The target is the epsilon chain of ATP synthase from Hyphomicrobiales, shown here as a sequence that may be only one domain of it: MAEGIKLEIVSPEKLVLSEDVRSVTVPGAEGYFTVLGDHAPMMSTLRPGFVTIVGLDGRSDHFYVRSGFADVSNAGITILAEAASSLADFDRAGIVAELEKARADLAGIEDHEQRNFVQDVINGLSNLMVEAENLNQSHVH
The binder is a 67-residue minibinder, and the first working design reads: SPPSEEERERRRRELEEFLRFAQFFLDRYERKREAVGDDSDEGKEIAYLIKLLRRIIERIRRKLEAV

This is the structural model for those sequences.
Amino acid sequence: MAEGIKLEIVSPEKLVLSEDVRSVTVPGAEGYFTVLGDHAPMMSTLRPGFVTIVGLDGRSDHFYVRSGFADVSNAGITILAEAASSLADFDRAGIVAELEKARADLAGIEDHEQRNFVQDVINGLSNLMVEAENLNQSHVH
Amino acid sequence: SPPSEEERERRRRELEEFLRFAQFFLDRYERKREAVGDDSDEGKEIAYLIKLLRRIIERIRRKLEAV
């Protein structure tokens, strides 16, 4: 049988994905991290971003997640996500609206810590848009 | 090195949030289970998810005991 880890992505409504994969990269609260075979157990909050999957055949797939947490165990990784969608269903217009709002909010903030937080949100959303565009181009002939 | 009291308290709150989140998922799937036939493909998938969620909840509870 193929080696790897079991990945399951679960939403409140359904099992979004269940398959064996070589690796999974998830948008953890303190940054992206990659889970491989016998990864140490951990649980981490997720922030908005892409779960990147490398299948046993080496192909990559991507799922947008908005919020949730990842449970890593010896058996594999389970992602509980309030919203999860494939790249094809990714809501670009919604992200653009969030980006526009964050930029507008930044204009009115003077506190350095608050400005840094909002700037991180802007950077994350901008990177998400770039990531989505790059991933769409990778899936086109 | 051992975590500070602040780090332990932050971890406890995080695990409690994971527990509420996982319990919310479990409650929804248990309700769906009651509405769906046991032998259907949907019913089998729901049963699998309930089992998975219960295992995750147990792991969270064990981690909370260790905090």

Structures and binding effects alike are computed here, and none has been measured in the laboratory. Each mutant is compared with the working design, which it replaces only if it is predicted to bind better.

The site on the target is a patch of strands and loops. Its greasy part includes V10, P12, L15, M43, F69, L80 and A81; charged residues E8, E13, K14, D71 and E82 lie among and around them. The binder covers it with two helices. From helix 1, F18, F21, F24 and F25 present aromatic rings, E14 hydrogen-bonds to the target's T45, R28 forms a salt bridge with E13, and Y29 and K32 hydrogen-bond to the target's backbone. From helix 2, Y48 hydrogen-bonds to E8, R59 pairs with D71, and L49, L53, I56 and I60 add greasy contacts.

The first mutant carries F to N at position 25, in helix 1. Should the binder carry this mutation, its affinity for the target is predicted to fall sharply. F25 lies against V10, S11, P12 and L80 of the target, whereas N25 cannot be placed with confidence. A likely reason is that a small polar side chain is a poor substitute for an aromatic ring on a largely greasy surface.

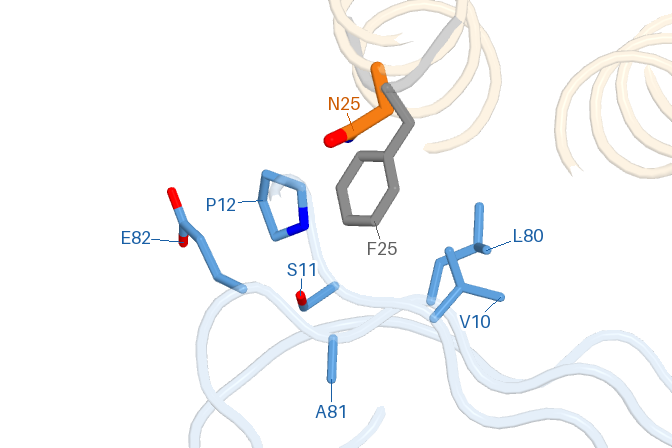
F to N at position 25, laid onto the earlier design's pose, near target residues V10, P12 and L80; the old side chain is gray, the new one orange and the target's residues blue. Throughout, dashed lines are the polar contacts of just the one model drawn; some don't hold up in repeat predictions, and the text doesn't count them.

The next mutation is F to K at position 21, one helical turn before F24 and F25. Its modelled outcome: it strongly destabilizes the complex with the target. F21 touches G68, F69, L80 and E82; K21 keeps only F69, although F25 picks up a contact with E82. Lysine's charge probably suits this greasy surface badly.

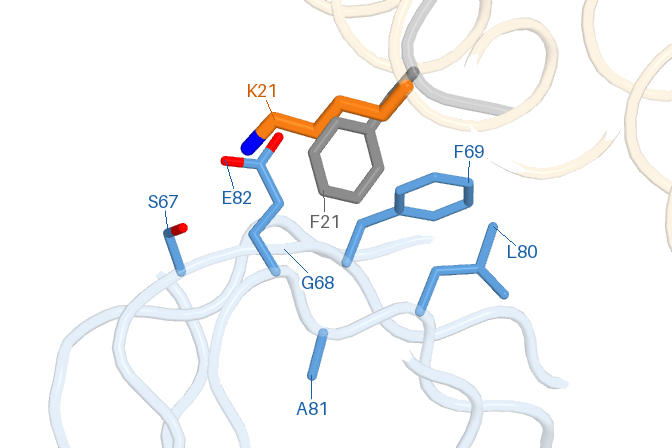
F to K at position 21, with target residues G68, F69, L80 and E82.

The same position is now changed from F to G. If this mutation is introduced, the predicted verdict for binding is impairment, though not on the largest scale. Glycine has no side chain to offer, and G21 makes no lasting contact with the target. The loss of the whole ring plausibly accounts for the result.

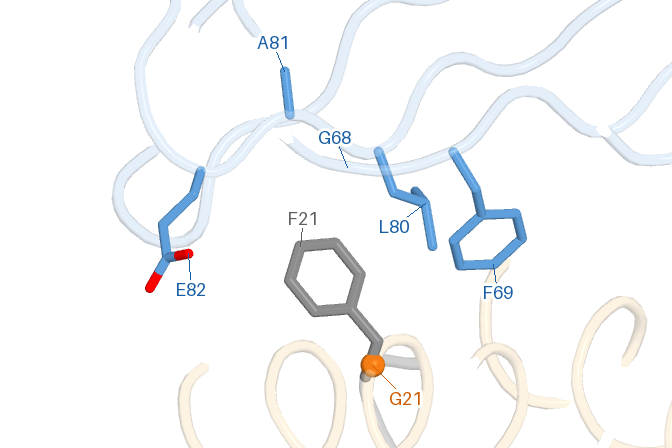
F to G at position 21, with target residues G68, F69, L80 and E82.

Another mutant combines F to M at position 21 with A to V at position 22. Scored by prediction, the verdict is a loss. M21 reaches T45 and F69 but gives up G68, L80 and E82, while V22 makes firmer contact with F69 and L80 than A22 did. The greasy character is kept, so polarity is not the issue; the pair may simply fit less well, and neither mutation can be blamed alone.

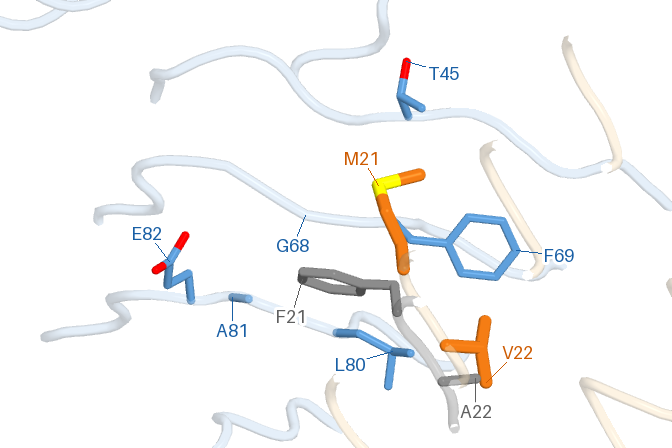
F to M at position 21 and A to V at position 22, with target residues T45, F69 and L80.

Attention moves to helix 2, with E to Q at position 45 and L to F at position 52. Here is the predicted call for the pair: binding is well down. In the working design E45 rests against the target's L15, and L52 only grazes E8, V10 and T78. Neither replacement has a reliable modelled position. The bulk of phenylalanine may be hard to fit at position 52, but the pairing leaves each mutation's share unknown.

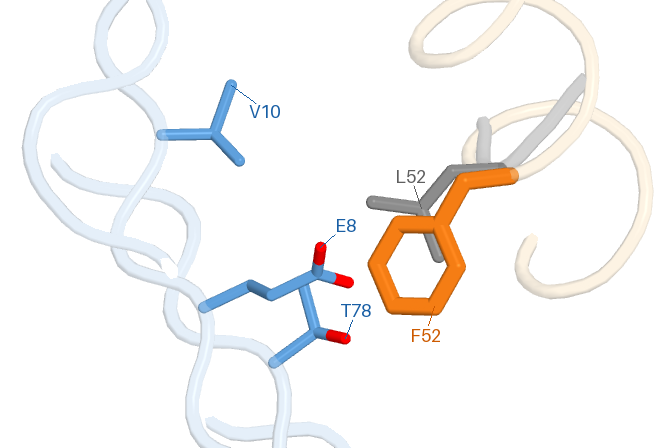
L to F at position 52, laid onto the earlier design's pose, with target residues E8, V10 and T78.

In helix 1, E to L at position 14 is joined by K to R at position 32. According to the prediction, the two mutations make the binder much worse at holding the target. L14 loses the hydrogen bond that E14 makes to T45, since leucine's side chain cannot form one. R32 keeps the bond to the backbone of E13 that K32 makes. The visible loss is therefore at position 14, although the mutations are not tested separately.

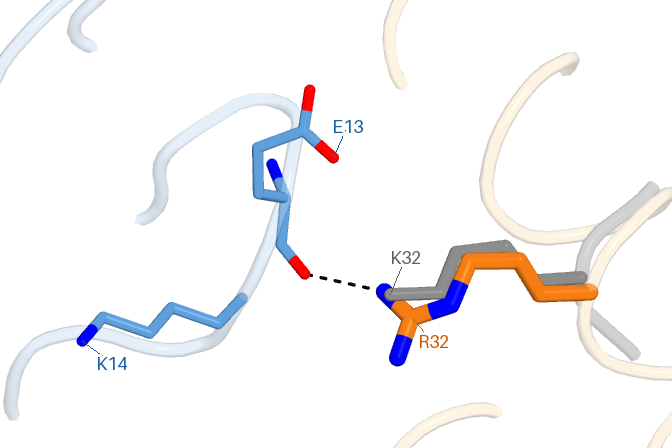
K to R at position 32, with target residues E13 and K14.

Next comes L to N at position 52 by itself. Should the binder carry it, its affinity for the target is expected to fall. N52 gains hydrogen bonds to E8 and T78, yet Y48 loses its own bond and its contact with E8, and Y29 no longer touches E13. The new polar contacts seem to come at the expense of existing ones.

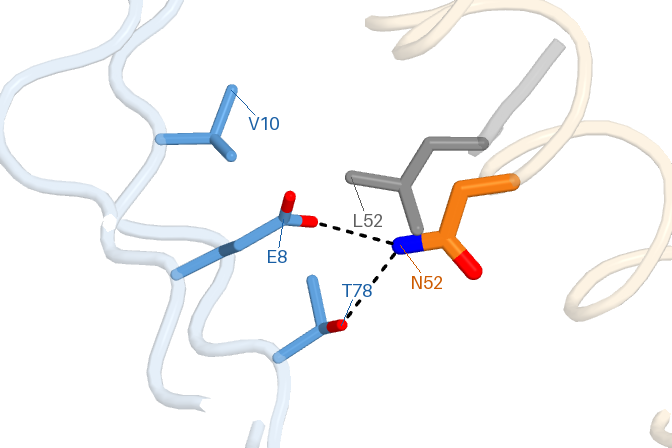
L to N at position 52, with target residues E8, V10 and T78.

Further along helix 2, I becomes V at position 56. The predicted outcome is that this stabilizes the complex with the target, and the mutant becomes the working design. I56 touches F69, D71 and T78; V56 keeps F69 and T78 but releases D71. Elsewhere, L52 settles against E8 and I60 against F69. Valine is slightly smaller and still greasy, which may let its neighbors sit closer, though the contacts offer only a partial explanation.

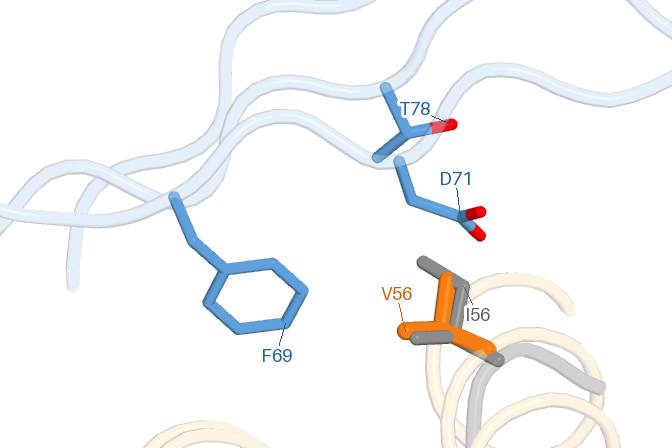
I to V at position 56, with target residues F69, D71 and T78.

With V56 in place, position 25 changes from F to Q. If this mutation is introduced, the verdict for binding is predicted to be impairment. F25 now touches V10, S11, P12, L80 and A81, and Q25 retains only P12 and L80. F21 gains A81 but loses G68. Glutamine is long enough to reach part of the surface, but its polar end is probably a poor match for the rest.

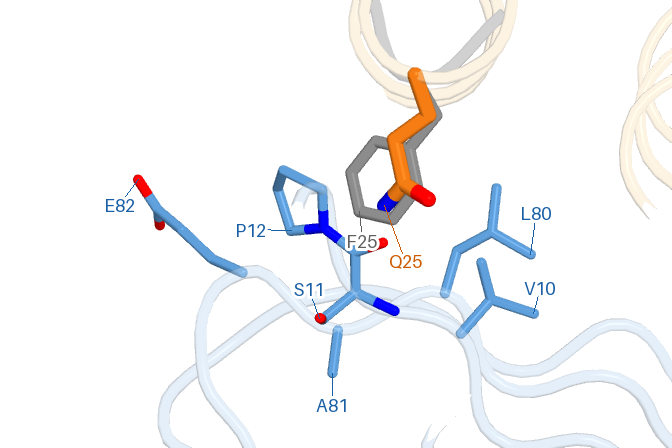
F to Q at position 25, with target residues V10, P12, L80 and A81.

Two tyrosines change together in the following mutant: Y to G at position 29 and Y to Q at position 48. Scored computationally, the verdict is a loss. Y29 hydrogen-bonds to the backbone of S11, P12 and K14, Y48 bonds to E8, and both lie against nearby residues; G29 and Q48 make no lasting contact. R28 and K32 also exchange backbone hydrogen bonds for looser contact with E13. Losing two aromatic, hydrogen-bonding side chains fits the result, without showing which matters more.

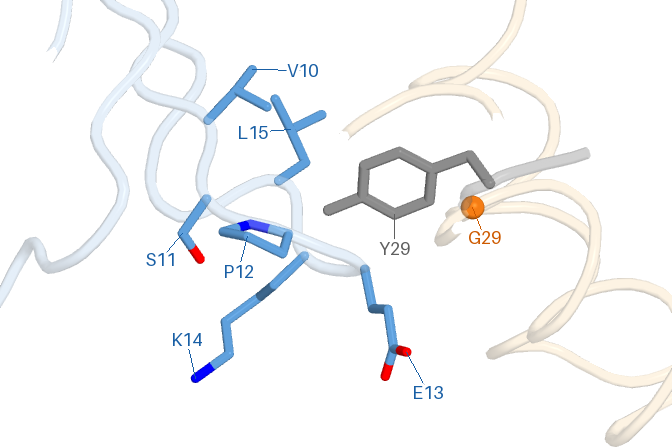
Y to G at position 29, with target residues S11, P12, E13 and K14.

The binder's own L15, near the start of helix 1, is changed to R. Here is the modelled call: binding is down by a large margin. L15 only brushes M43 of the target, and R15 has no steady contact, so the interface scarcely explains so large a drop. Putting a charge in place of a greasy side chain may disturb the binder itself, but the contacts cannot confirm that.

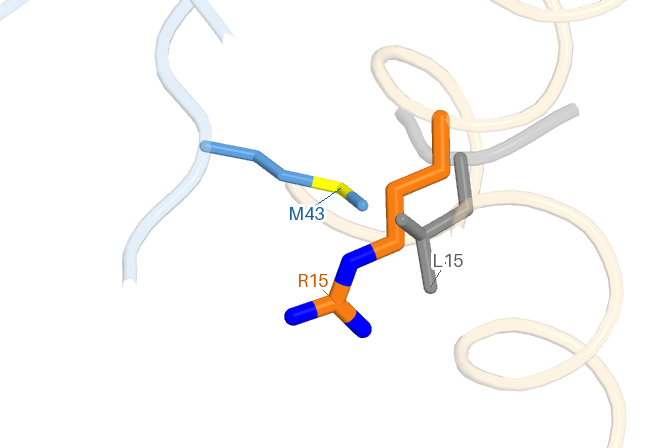
L to R at binder position 15, with target residue M43.

F to Y at position 25 is next, together with L to F at position 49. According to the prediction, this mutant is far worse at holding the target. F25 covers V10, S11, P12, L80 and A81, and L49 touches V10 and the target's L15, but neither Y25 nor F49 can be placed reliably. Y25 adds a polar hydroxyl and F49 adds bulk; either might disturb the fit, and the pair does not separate them.

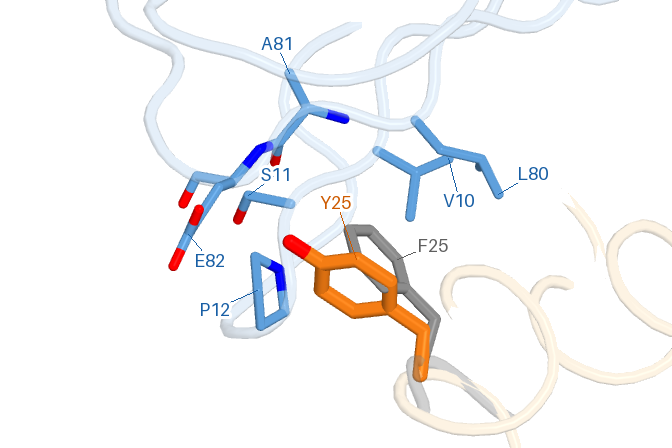
F to Y at position 25, laid onto the earlier design's pose, with target residues V10, P12, L80 and A81.

Another pair puts M for A at position 22 and H for L at position 52. Should the binder carry both, its affinity for the target is predicted to fall steeply. A22 sits against F69 and L52 against E8 and T78, while the replacements have no dependable modelled position. A much larger side chain at 22 and a more polar one at 52 are both plausible causes.

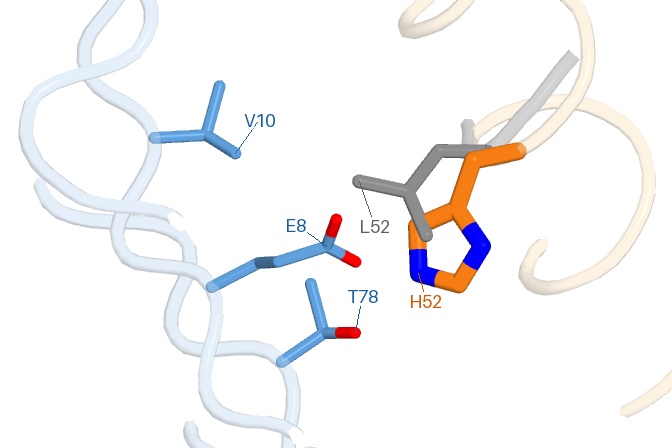
L to H at position 52, laid onto the earlier design's pose, with target residues E8, V10 and T78.

Position 25 now changes from F to W. The computed outcome is that this destabilizes the complex with the target. W25 keeps every contact of F25 and adds E82, yet F21 loses L80, and F24 and R28 both lose P12. The larger ring probably crowds its neighbors, so more contact at one position does not mean a better interface overall.

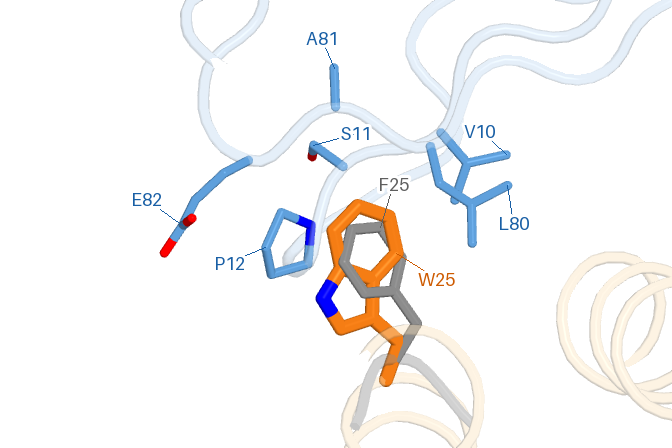
F to W at position 25, with target residues V10, P12, L80 and E82.

The next mutant has A to G at position 22 and L to N at position 52. If both are introduced, the predicted verdict for binding is severe impairment. G22 makes only faint contact with F69 and L80. N52 bonds to E8 and T78, while Y48 again loses its hold on E8. That repeats the trade seen with N52 alone, and the lost methyl group at position 22 may add to the harm.

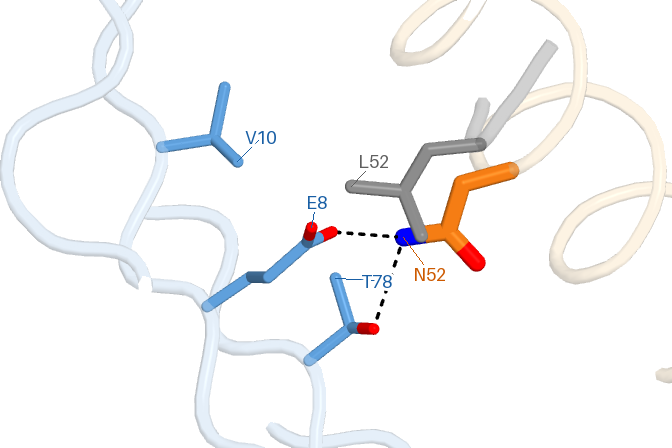
L to N at position 52, with target residues E8, V10 and T78.

F to K at position 25 is paired with Y to T at position 48. Scored by the model, the verdict is a heavy loss. The aromatic contacts of F25 with V10, S11, P12, L80 and A81, and those of Y48 with E8 and the target's L15, give way to side chains with no trustworthy placement. A charge on the greasy patch is a likely problem, but the smaller T48 may contribute too.

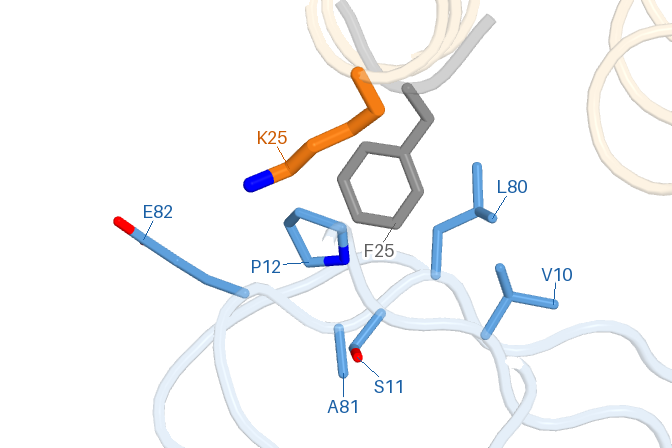
F to K at position 25, with target residues V10, P12, L80 and A81.

A to E at position 22 is combined with K to Q at position 63, near the end of helix 2. Here is the predicted call: binding is down. E22 touches F69 and also L80, one residue more than A22 does, while Q63 nearly loses the contact K63 has with M43. A negative charge beside greasy residues may cost more than the added contact brings, though the change at 63 may share the blame.

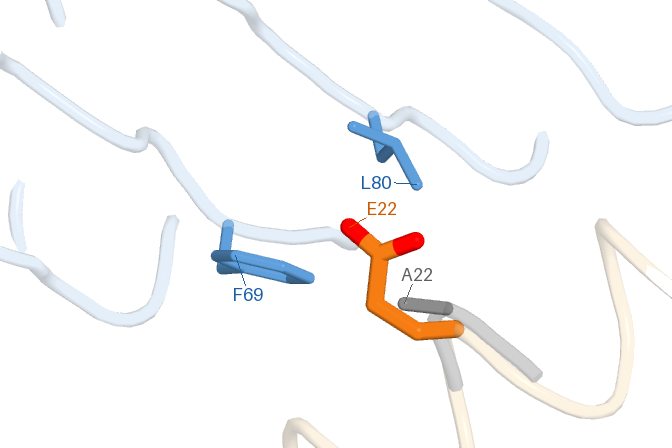
A to E at position 22, with target residues F69 and L80.

Helix 1 now takes F to Y at position 18 and F for A at position 22. According to the prediction, the pair makes the binder far worse at holding the target. F18 touches M43, S44, T45 and F69, and A22 touches F69, but neither new side chain is confidently placed. Exchanging alanine for a large ring may crowd this area; the hydroxyl at 18 cannot be ruled out.

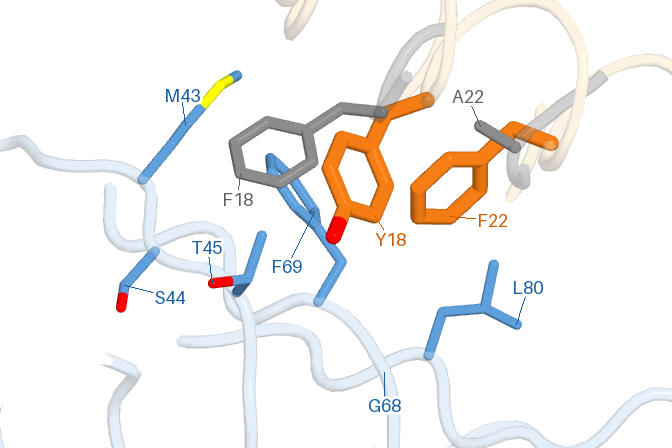
F to Y at position 18 and A to F at position 22, with target residues M43, T45, F69 and L80.

The last mutant joins F to V at position 21 with R to A at position 62. Should the binder carry both, its affinity for the target is predicted to rise, and the mutant becomes the working design. V21 keeps F69 but gives up G68, L80 and E82, and position 62 has no steady contact with the target before or after. Valine may relieve crowding while staying greasy, but the contacts do not explain the gain, and either mutation could be its source.

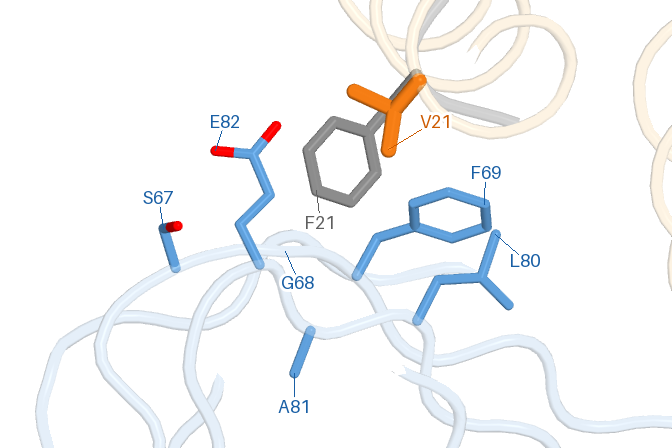
F to V at position 21, with target residues G68, F69, L80 and E82.

This last mutant is the overall best, carrying V56, V21 and A62, and it is predicted to bind far better than the starting design: SPPSEEERERRRRELEEFLRVAQFFLDRYERKREAVGDDSDEGKEIAYLIKLLRRVIERIRAKLEAV

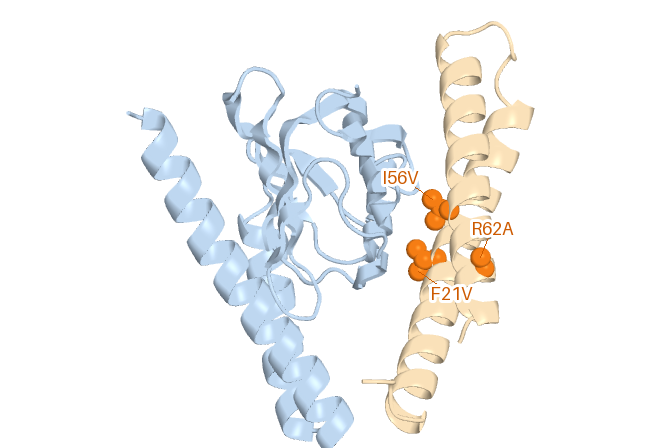
The whole final complex, with the target pale blue, the binder pale orange and the side chains that differ from the start shown as orange spheres.

Taken together, the predictions favor a binder that keeps a greasy, closely fitted center. Position 25 carries much of it and wants phenylalanine, against V10, S11, P12 and L80: N, Q and W are each predicted to be worse alone, and Y and K are worse in pairs. Position 21 seems to want a greasy side chain of modest size against F69. V is favored there, though only alongside A62, while K and G do poorly alone and M does poorly beside V22. At position 56, V is preferred to I.

Alanine is the safest choice at position 22, since G, V, M, E and F all accompany predicted losses, though never alone. Leucine suits position 52: N is worse by itself, and F, H and a second N fail in pairs. The binder's L15 should also stay greasy, as the one charged replacement is predicted to be very harmful.

Around this center, the target offers polar partners. The predictions favor keeping E14 for T45, and Y29 and Y48 for the backbone near P12 and for E8, though these positions were changed only in pairs. R28 and R59, matched to the acidic E13 and D71, were never varied, so their salt bridges are sensible to keep rather than proven to matter. What to avoid is charge or added polarity in the greasy center, extra bulk where neighbors are already close, and any new contact that costs an established one.